The target is a surface-adhesin protein E-like domain-containing protein from unclassified Rhodocyclales, or possibly one domain of it: MRKAILMVLLTAMCSRAMADWVAIDDASYGRTYVNPGTISKSGELVKVWELIDLKQSREHEGKSFFSFTSEVEYDCVRKTFQVLNTAGLTEHMAKGEVIAGGAGPRQWRPVTGGTAAERSWRFVCGKK

The starting design is a 78-residue minibinder: EKKKKKELKKKMEKAMAELEKLMQEFMKEAKKLAKKGGNKKGAKKLKKLLSKVLFYYYFLYYKNLPDDKEVEEALKKQ

Backbone model:
Amino acid sequence: MRKAILMVLLTAMCSRAMADWVAIDDASYGRTYVNPGTISKSGELVKVWELIDLKQSREHEGKSFFSFTSEVEYDCVRKTFQVLNTAGLTEHMAKGEVIAGGAGPRQWRPVTGGTAAERSWRFVCGKK
Amino acid sequence: EKKKKKELKKKMEKAMAELEKLMQEFMKEAKKLAKKGGNKKGAKKLKKLLSKVLFYYYFLYYKNLPDDKEVEEALKKQ
């Protein structure tokens, strides 16, 4: 009984974090999501996992991929972001196998108005 | 303003396509260097780095595409 209760609690925690993708943009190429369960705040900086789900596959080294995940850090005061990690995946919604990606150059870039980056920034920084 | 944002999107699409093509060419050259020069470890590291750079720029590309909604809202104010 104790082991079954623990398994249910672990499954619920994992499902909540993994299943809680919130769409923040829907365009002709695909949809962009943030995962609120992965938000980590440190002062003015916010880390979050994001997902881009493609409507049409792209190819890399002879393999098709349908989605990317990325760990992104936002500066809520300066309105900038940097990409910490990326991964391309063979199936939609970050499923299947990782085919490419890794830690990127840590380089702060502006969050430009009228872009998906701005929508993510507004969402994770609580801006209107 | 709508015309300028469409032109920017097309330029970004072209730039991303050219980068993708260039990265594929670099990966081919890395494979040739691994076969000919015998430095398979260095060639594998180079391919891994090129793959990271490509996926970093894929992400930036999609995050920075101009949003048509703001163009439509600006046109409504005219």

The site consists mostly of target strands, with adjoining loops and part of a helix. Binder helix 2 lays F55, Y56, Y58, F59, L60 and Y62 against a largely hydrophobic surface that includes target I52, F65, F68, F81 and V83. Binder E20, K47, K63 and D67 form salt bridges with target R58, E61, E50 and R119, respectively. All structures and binding effects here are computed and would have to be confirmed by experiment.

It seems from the prediction that L60Y, placed in the starting design, is strongly unfavorable to binding. Binder L60, in helix 2, rests against target F81 and R109, whereas the tyrosine variant cannot be placed reliably on the target. A plausible reading is that this space suits an aliphatic side chain but cannot take a larger ring. The starting design remains the current lead.

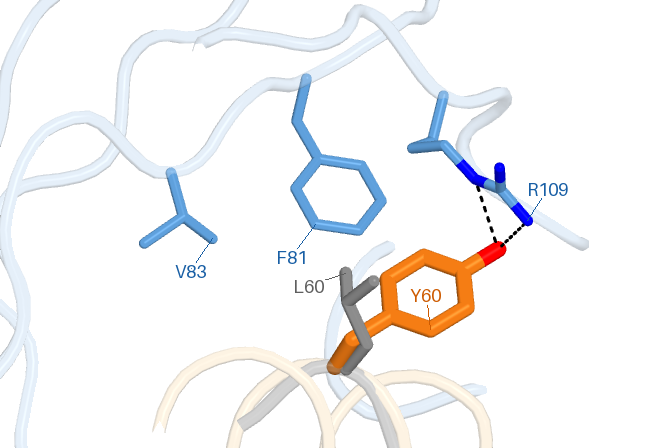
Binder L60Y beside target F81, V83 and R109, with the old side chain gray, the new one orange and target residues blue. Only one of the repeated predictions is pictured each time, with dashes for its possible hydrogen bonds; the text goes by what most predictions agree on, which may be fewer bonds.

Per the model, combining Y57M, Y58F and E70D probably lowers affinity sharply, and the set is dropped. In helix 2, Y57 only grazes target R109, while Y58 lies against target R58, F65 and F68. Binder loop residue E70 has no lasting contact. No dependable complex emerges, so the loss cannot be assigned to the missing Y58 hydroxyl or any other single change.

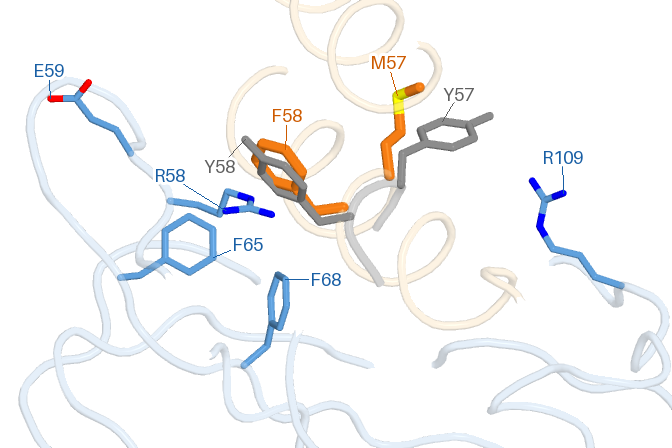
Binder Y58F and Y57M with target R58, E59, F65, F68 and R109.

Judged against the current lead, the E70D variant's predicted hold on the target is firmer. Neither acidic side chain steadily touches the target, but binder V71 now meets target R119, and binder L75 meets target A23. The shorter side chain may act indirectly, letting the loop settle helix 3 onto the surface. The result also points to the tyrosine substitutions as the likelier cause of the preceding loss. This design becomes the current lead.

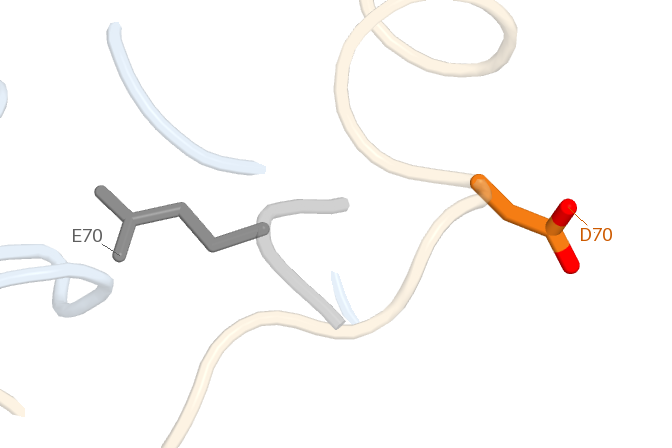
Binder E70D, with the old binder overlaid on the new pose and no target residue near enough to draw.

When it comes to Q24H, K63Y and D67Y together, modelled binding gets much worse. Binder Q24 has no stable contact, but K63 pairs with target E50, hydrogen-bonds to S120 and makes backbone hydrogen bonds with A116 and A117. Binder D67 pairs with target R119. The variant has no trustworthy binding mode, perhaps because tyrosines cannot replace those salt bridges, and it is discarded.

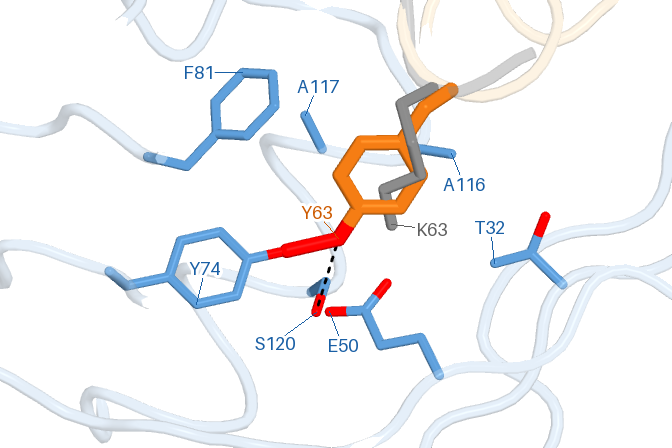
Binder K63Y among target E50, Y74, F81, A116, A117 and S120.

The pair M27F and Y62R appears highly unfavorable to predicted binding and is not kept. Binder M27, in helix 1, contacts target H60 and E61. Binder Y62, in helix 2, nestles among target Y29, I52, L54 and F68 and hydrogen-bonds to R58. The variant's placement is unresolved, but arginine would bring a charge into hydrophobic surroundings near another arginine, which may contribute.

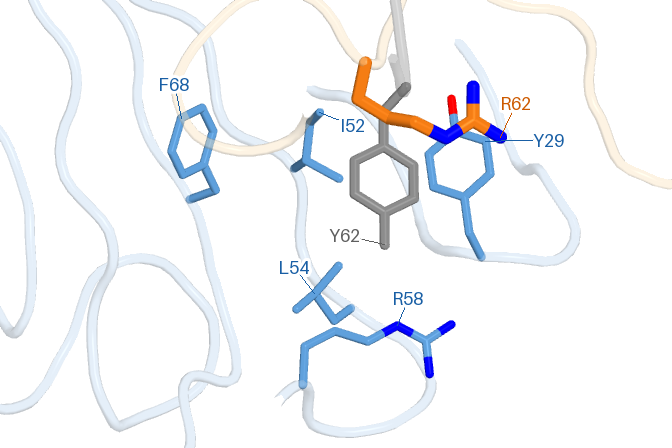
Binder Y62R with target Y29, I52, L54, R58 and F68.

According to the model, Y62W alone probably causes a large drop in affinity. Tryptophan preserves aromatic character, yet no reliable complex results. Its larger ring system may fit poorly among target Y29, I52, L54 and F68, and it lacks the hydroxyl that tyrosine can offer target R58. The current lead keeps Y62.

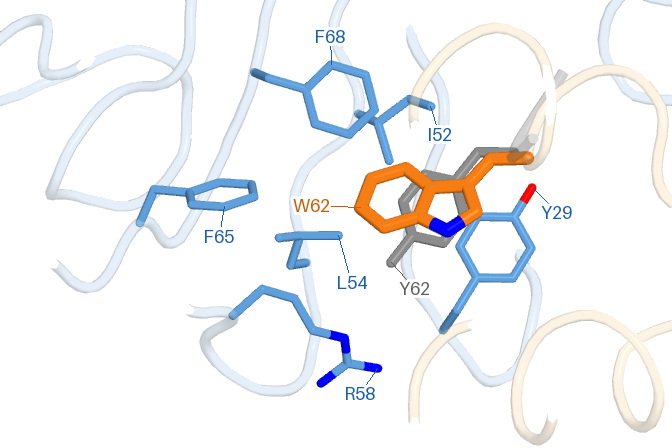
Binder Y62W with target Y29, I52, L54, R58, F65 and F68.

Compared with the current lead, a design carrying L60W, L65N and L75H has a far looser predicted hold. The binder leucines cover separate patches: L60 meets target F81 and R109, L65 meets target Y29, and L75 meets target A23, I24 and D25. The new contacts cannot be established. Crowding at position 60 would agree with L60Y, although the more polar residues at 65 and 75 could also matter. All three leucines stay.

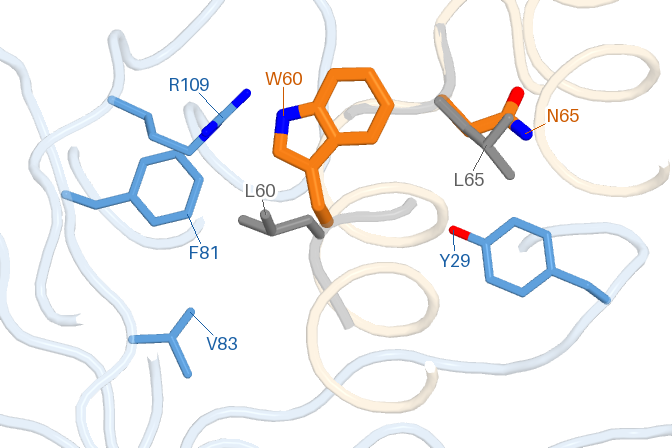
Binder L65N and L60W with target Y29, F81, V83 and R109.

With F59Y, computed binding stays about where it was. Binder F59, in helix 2, sits against target E50, I52, S70, V72 and V83. Tyrosine preserves most of this packing and hydrogen-bonds to E50. Elsewhere, binder F55 gains contact with target G101, while binder S51 loses its hydrogen bond to target H60. These changes may offset one another, and F59 is retained.

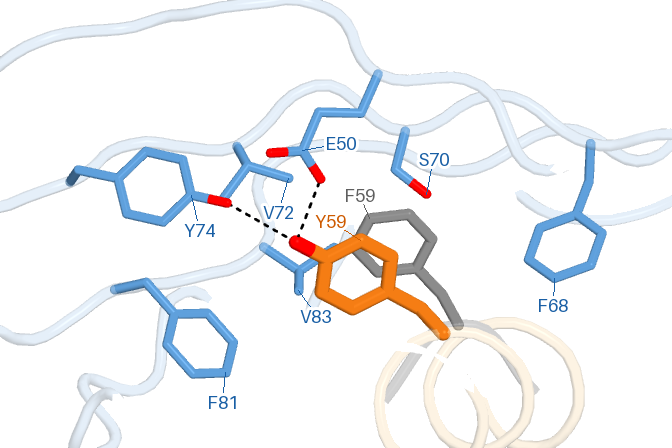
Binder F59Y with target E50, S70, V72, Y74 and V83.

It seems that L75I, placed in the current lead, is inconsequential for predicted binding. This helix 3 residue shifts from target A23, I24 and D25 to D25 and D26, and binder V71 loses contact with target R119. This part of the site apparently accommodates either aliphatic shape. The substitution is not carried forward.

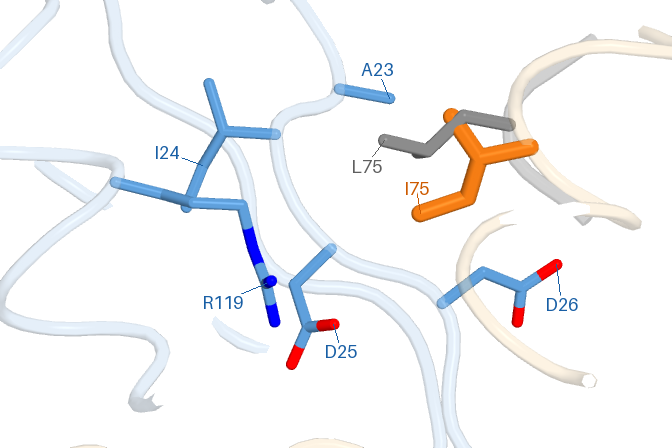
Binder L75I with target A23, I24, D25, D26 and R119.

Per the model, D67F probably weakens binding severely. Binder loop residue D67 forms a backbone hydrogen bond with target G114, touches T115 and pairs with R119, although it also lies near the like charge of target D25. With phenylalanine, no convincing bound arrangement is found. The benefit of a small, charged partner for R119 may therefore outweigh any repulsion from D25, and D67 stays.

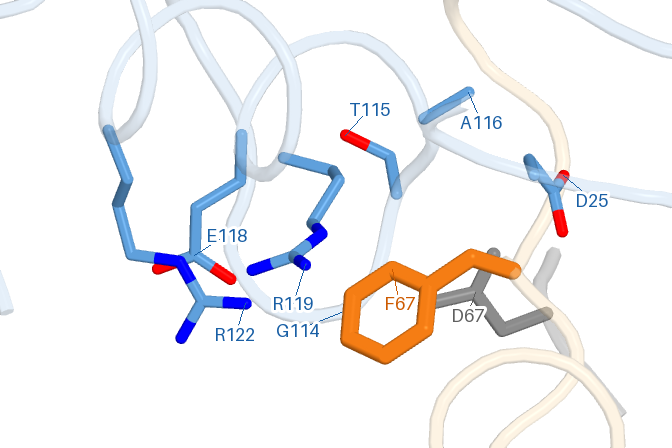
Binder D67F with target D25, G114, T115, A116 and R119.

Set against the current lead, the variant with L54V, Y62F and D67N is expected to hold the target much more loosely. Binder L54 only brushes target H60. Y62F removes the hydroxyl available to target R58, and D67N removes the charge that pairs with target R119. Either loss would fit the earlier results at these positions, but the complex is too uncertain to interpret and the effects are not separated. None is adopted.

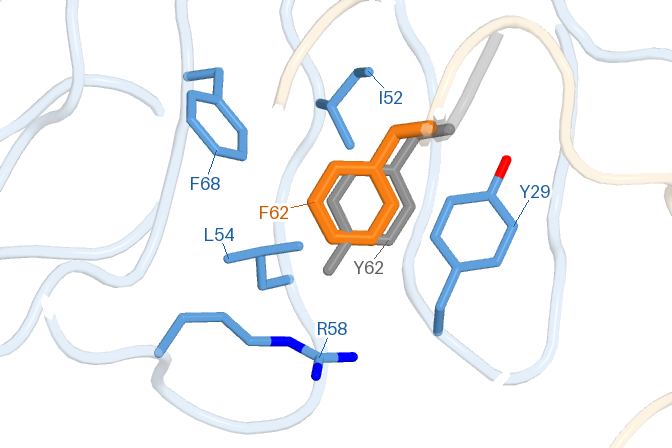
Binder Y62F with target Y29, I52, L54, R58 and F68.

As for Y56L, predicted binding remains essentially unchanged. Binder Y56, in helix 2, contacts target V83 and P105 and hydrogen-bonds to R109, whereas leucine keeps only V83. Binder L75 also gains target D26, and binder M27 loses target H60. The ring and its hydrogen bond thus appear dispensable here, though the current lead is not replaced.

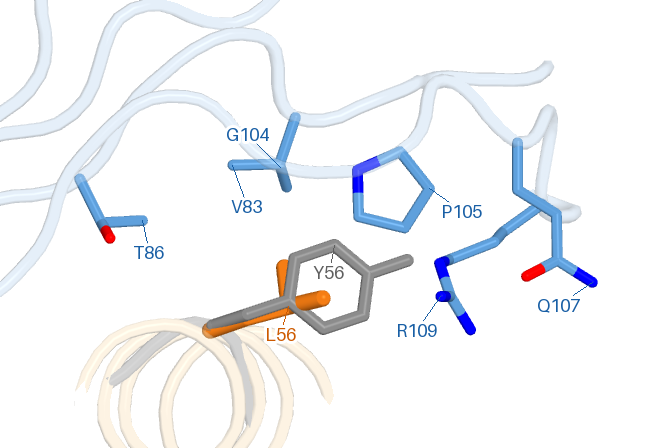
Binder Y56L with target V83, G104, P105 and R109.

Together, E20I and K47S seem markedly unfavorable to modelled binding and are rejected. In helix 1, isoleucine gives up the salt bridge from binder E20 to target R58. In helix 2, serine reduces the salt bridge from binder K47 to target E61 to a hydrogen bond. Binder M27, S51 and F59 also lose contacts with target E61, H60 and I52, respectively. New interactions, including a salt bridge from binder K31 to target E61, apparently do not compensate.

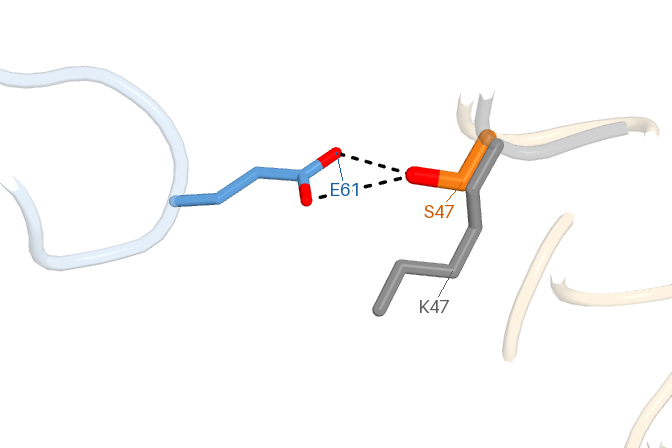
Binder K47S beside target E61.

The model suggests that L60I with Q78E probably does not alter affinity. Isoleucine maintains the contacts with target F81 and R109, supporting the inference that position 60 suits a medium-sized aliphatic residue. The binder's terminal Q78 only skims target A23 and R31, and glutamate makes no persistent contact there. The current lead is unchanged.

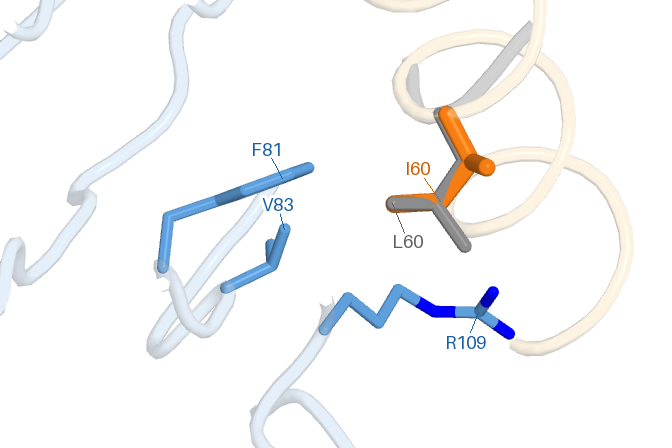
Binder L60I with target F81, V83 and R109.

Relative to the current lead, the design with L54Q and K63R has a much weaker computed grip and is set aside. Its position on the target is undetermined. Binder L54 has little contact to lose, while K63 is closely engaged with target E50, A116, A117 and S120. Arginine keeps the charge, but its broader tip may not fit there. An effect of L54Q on the binder itself cannot be excluded.

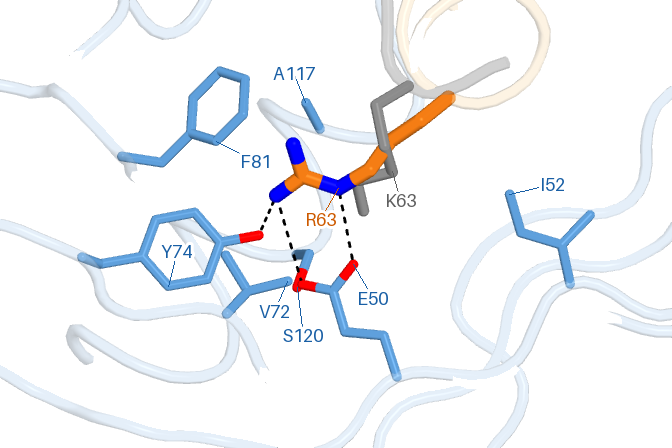
Binder K63R with target E50, Y74, F81, A117 and S120.

When K47F and F55M are combined in helix 2, predicted binding gets better. Binder F47 lies against target E61, and binder K31 takes over the salt bridge to that residue. Binder M55 keeps the contacts of F55 with target H60, F65, F68 and A100, but not G88. Flexible methionine may adapt well to this aromatic patch, although neither substitution is isolated. Because K47 proves replaceable, E20I becomes the stronger suspect in its earlier pairing with K47S. Both K47F and F55M enter the current lead.

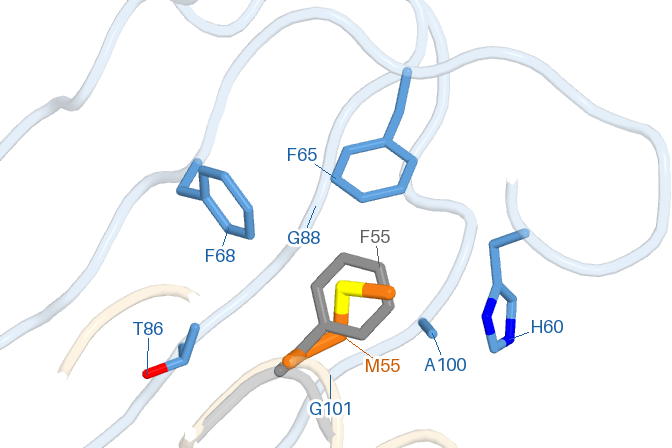
Binder F55M with target H60, F65, F68, G88 and A100.

It seems that K48D, K52R and Y56Q, added together to helix 2, are favorable to predicted binding. Binder position 48 has no steady contact before or after. Binder R52, like the lysine, lies along target G101 and G102 and hydrogen-bonds to the A103 backbone. Binder Q56 keeps target V83, reaches G104 and trades the tyrosine's hydrogen bond to R109 for one to the P105 backbone. Binder V53, M55 and F59 gain contacts with target P105, T86 and E50, respectively. A closer fit along this target loop may explain the gain, which belongs to the set as a whole. All three are carried forward.

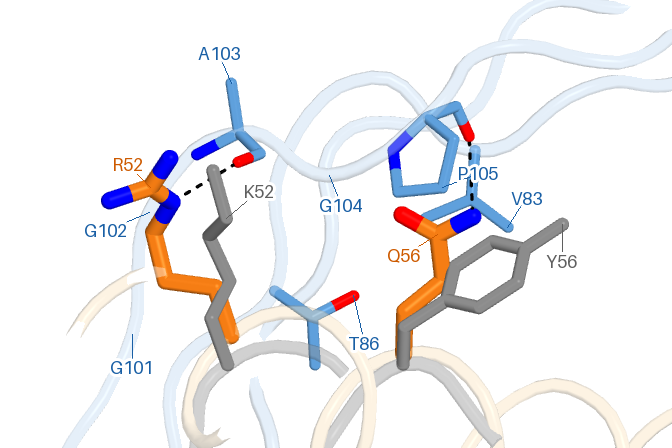
Binder Y56Q and K52R with target V83, G101, G102, A103, G104 and P105.

The best design overall combines K47F, K48D, K52R, F55M, Y56Q and E70D. Its interface is modelled with confidence, and it is predicted to bind far better than the starting design: EKKKKKELKKKMEKAMAELEKLMQEFMKEAKKLAKKGGNKKGAKKLFDLLSRVLMQYYFLYYKNLPDDKDVEEALKKQ

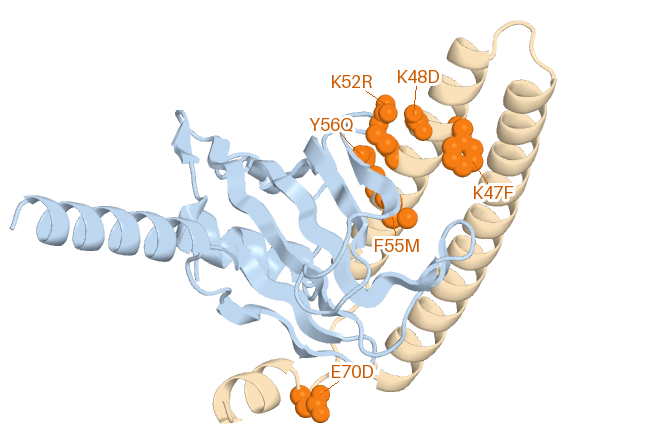
The final complex, with the target pale blue, the binder pale orange and side chains that differ from the start shown as orange spheres.

For this target, the predictions favor a helix that covers the hydrophobic strand surface with closely fitted side chains. On the binder, that means methionine or phenylalanine at 55, a retained tyrosine at 58, phenylalanine or tyrosine at 59, leucine or isoleucine at 60, and tyrosine at 62. Around this core they favor complementary charges: binder K63 for target E50, binder D67 for target R119, probably binder E20 for target R58, and a lysine at 31 or 47 for target E61. Position 56 needs no ring, and polar residues at 52 and 56 can bond to the target's loop backbone. Aspartate at 70 is favored despite lying off the interface, possibly because it helps binder V71 and L75 reach the target.

The predictions argue most directly against tyrosine at 60, tryptophan at 62 and phenylalanine at 67. They also discourage replacing K63, removing the hydroxyl of Y58 or Y62, and neutralizing E20 or D67, although that evidence comes from combined substitutions.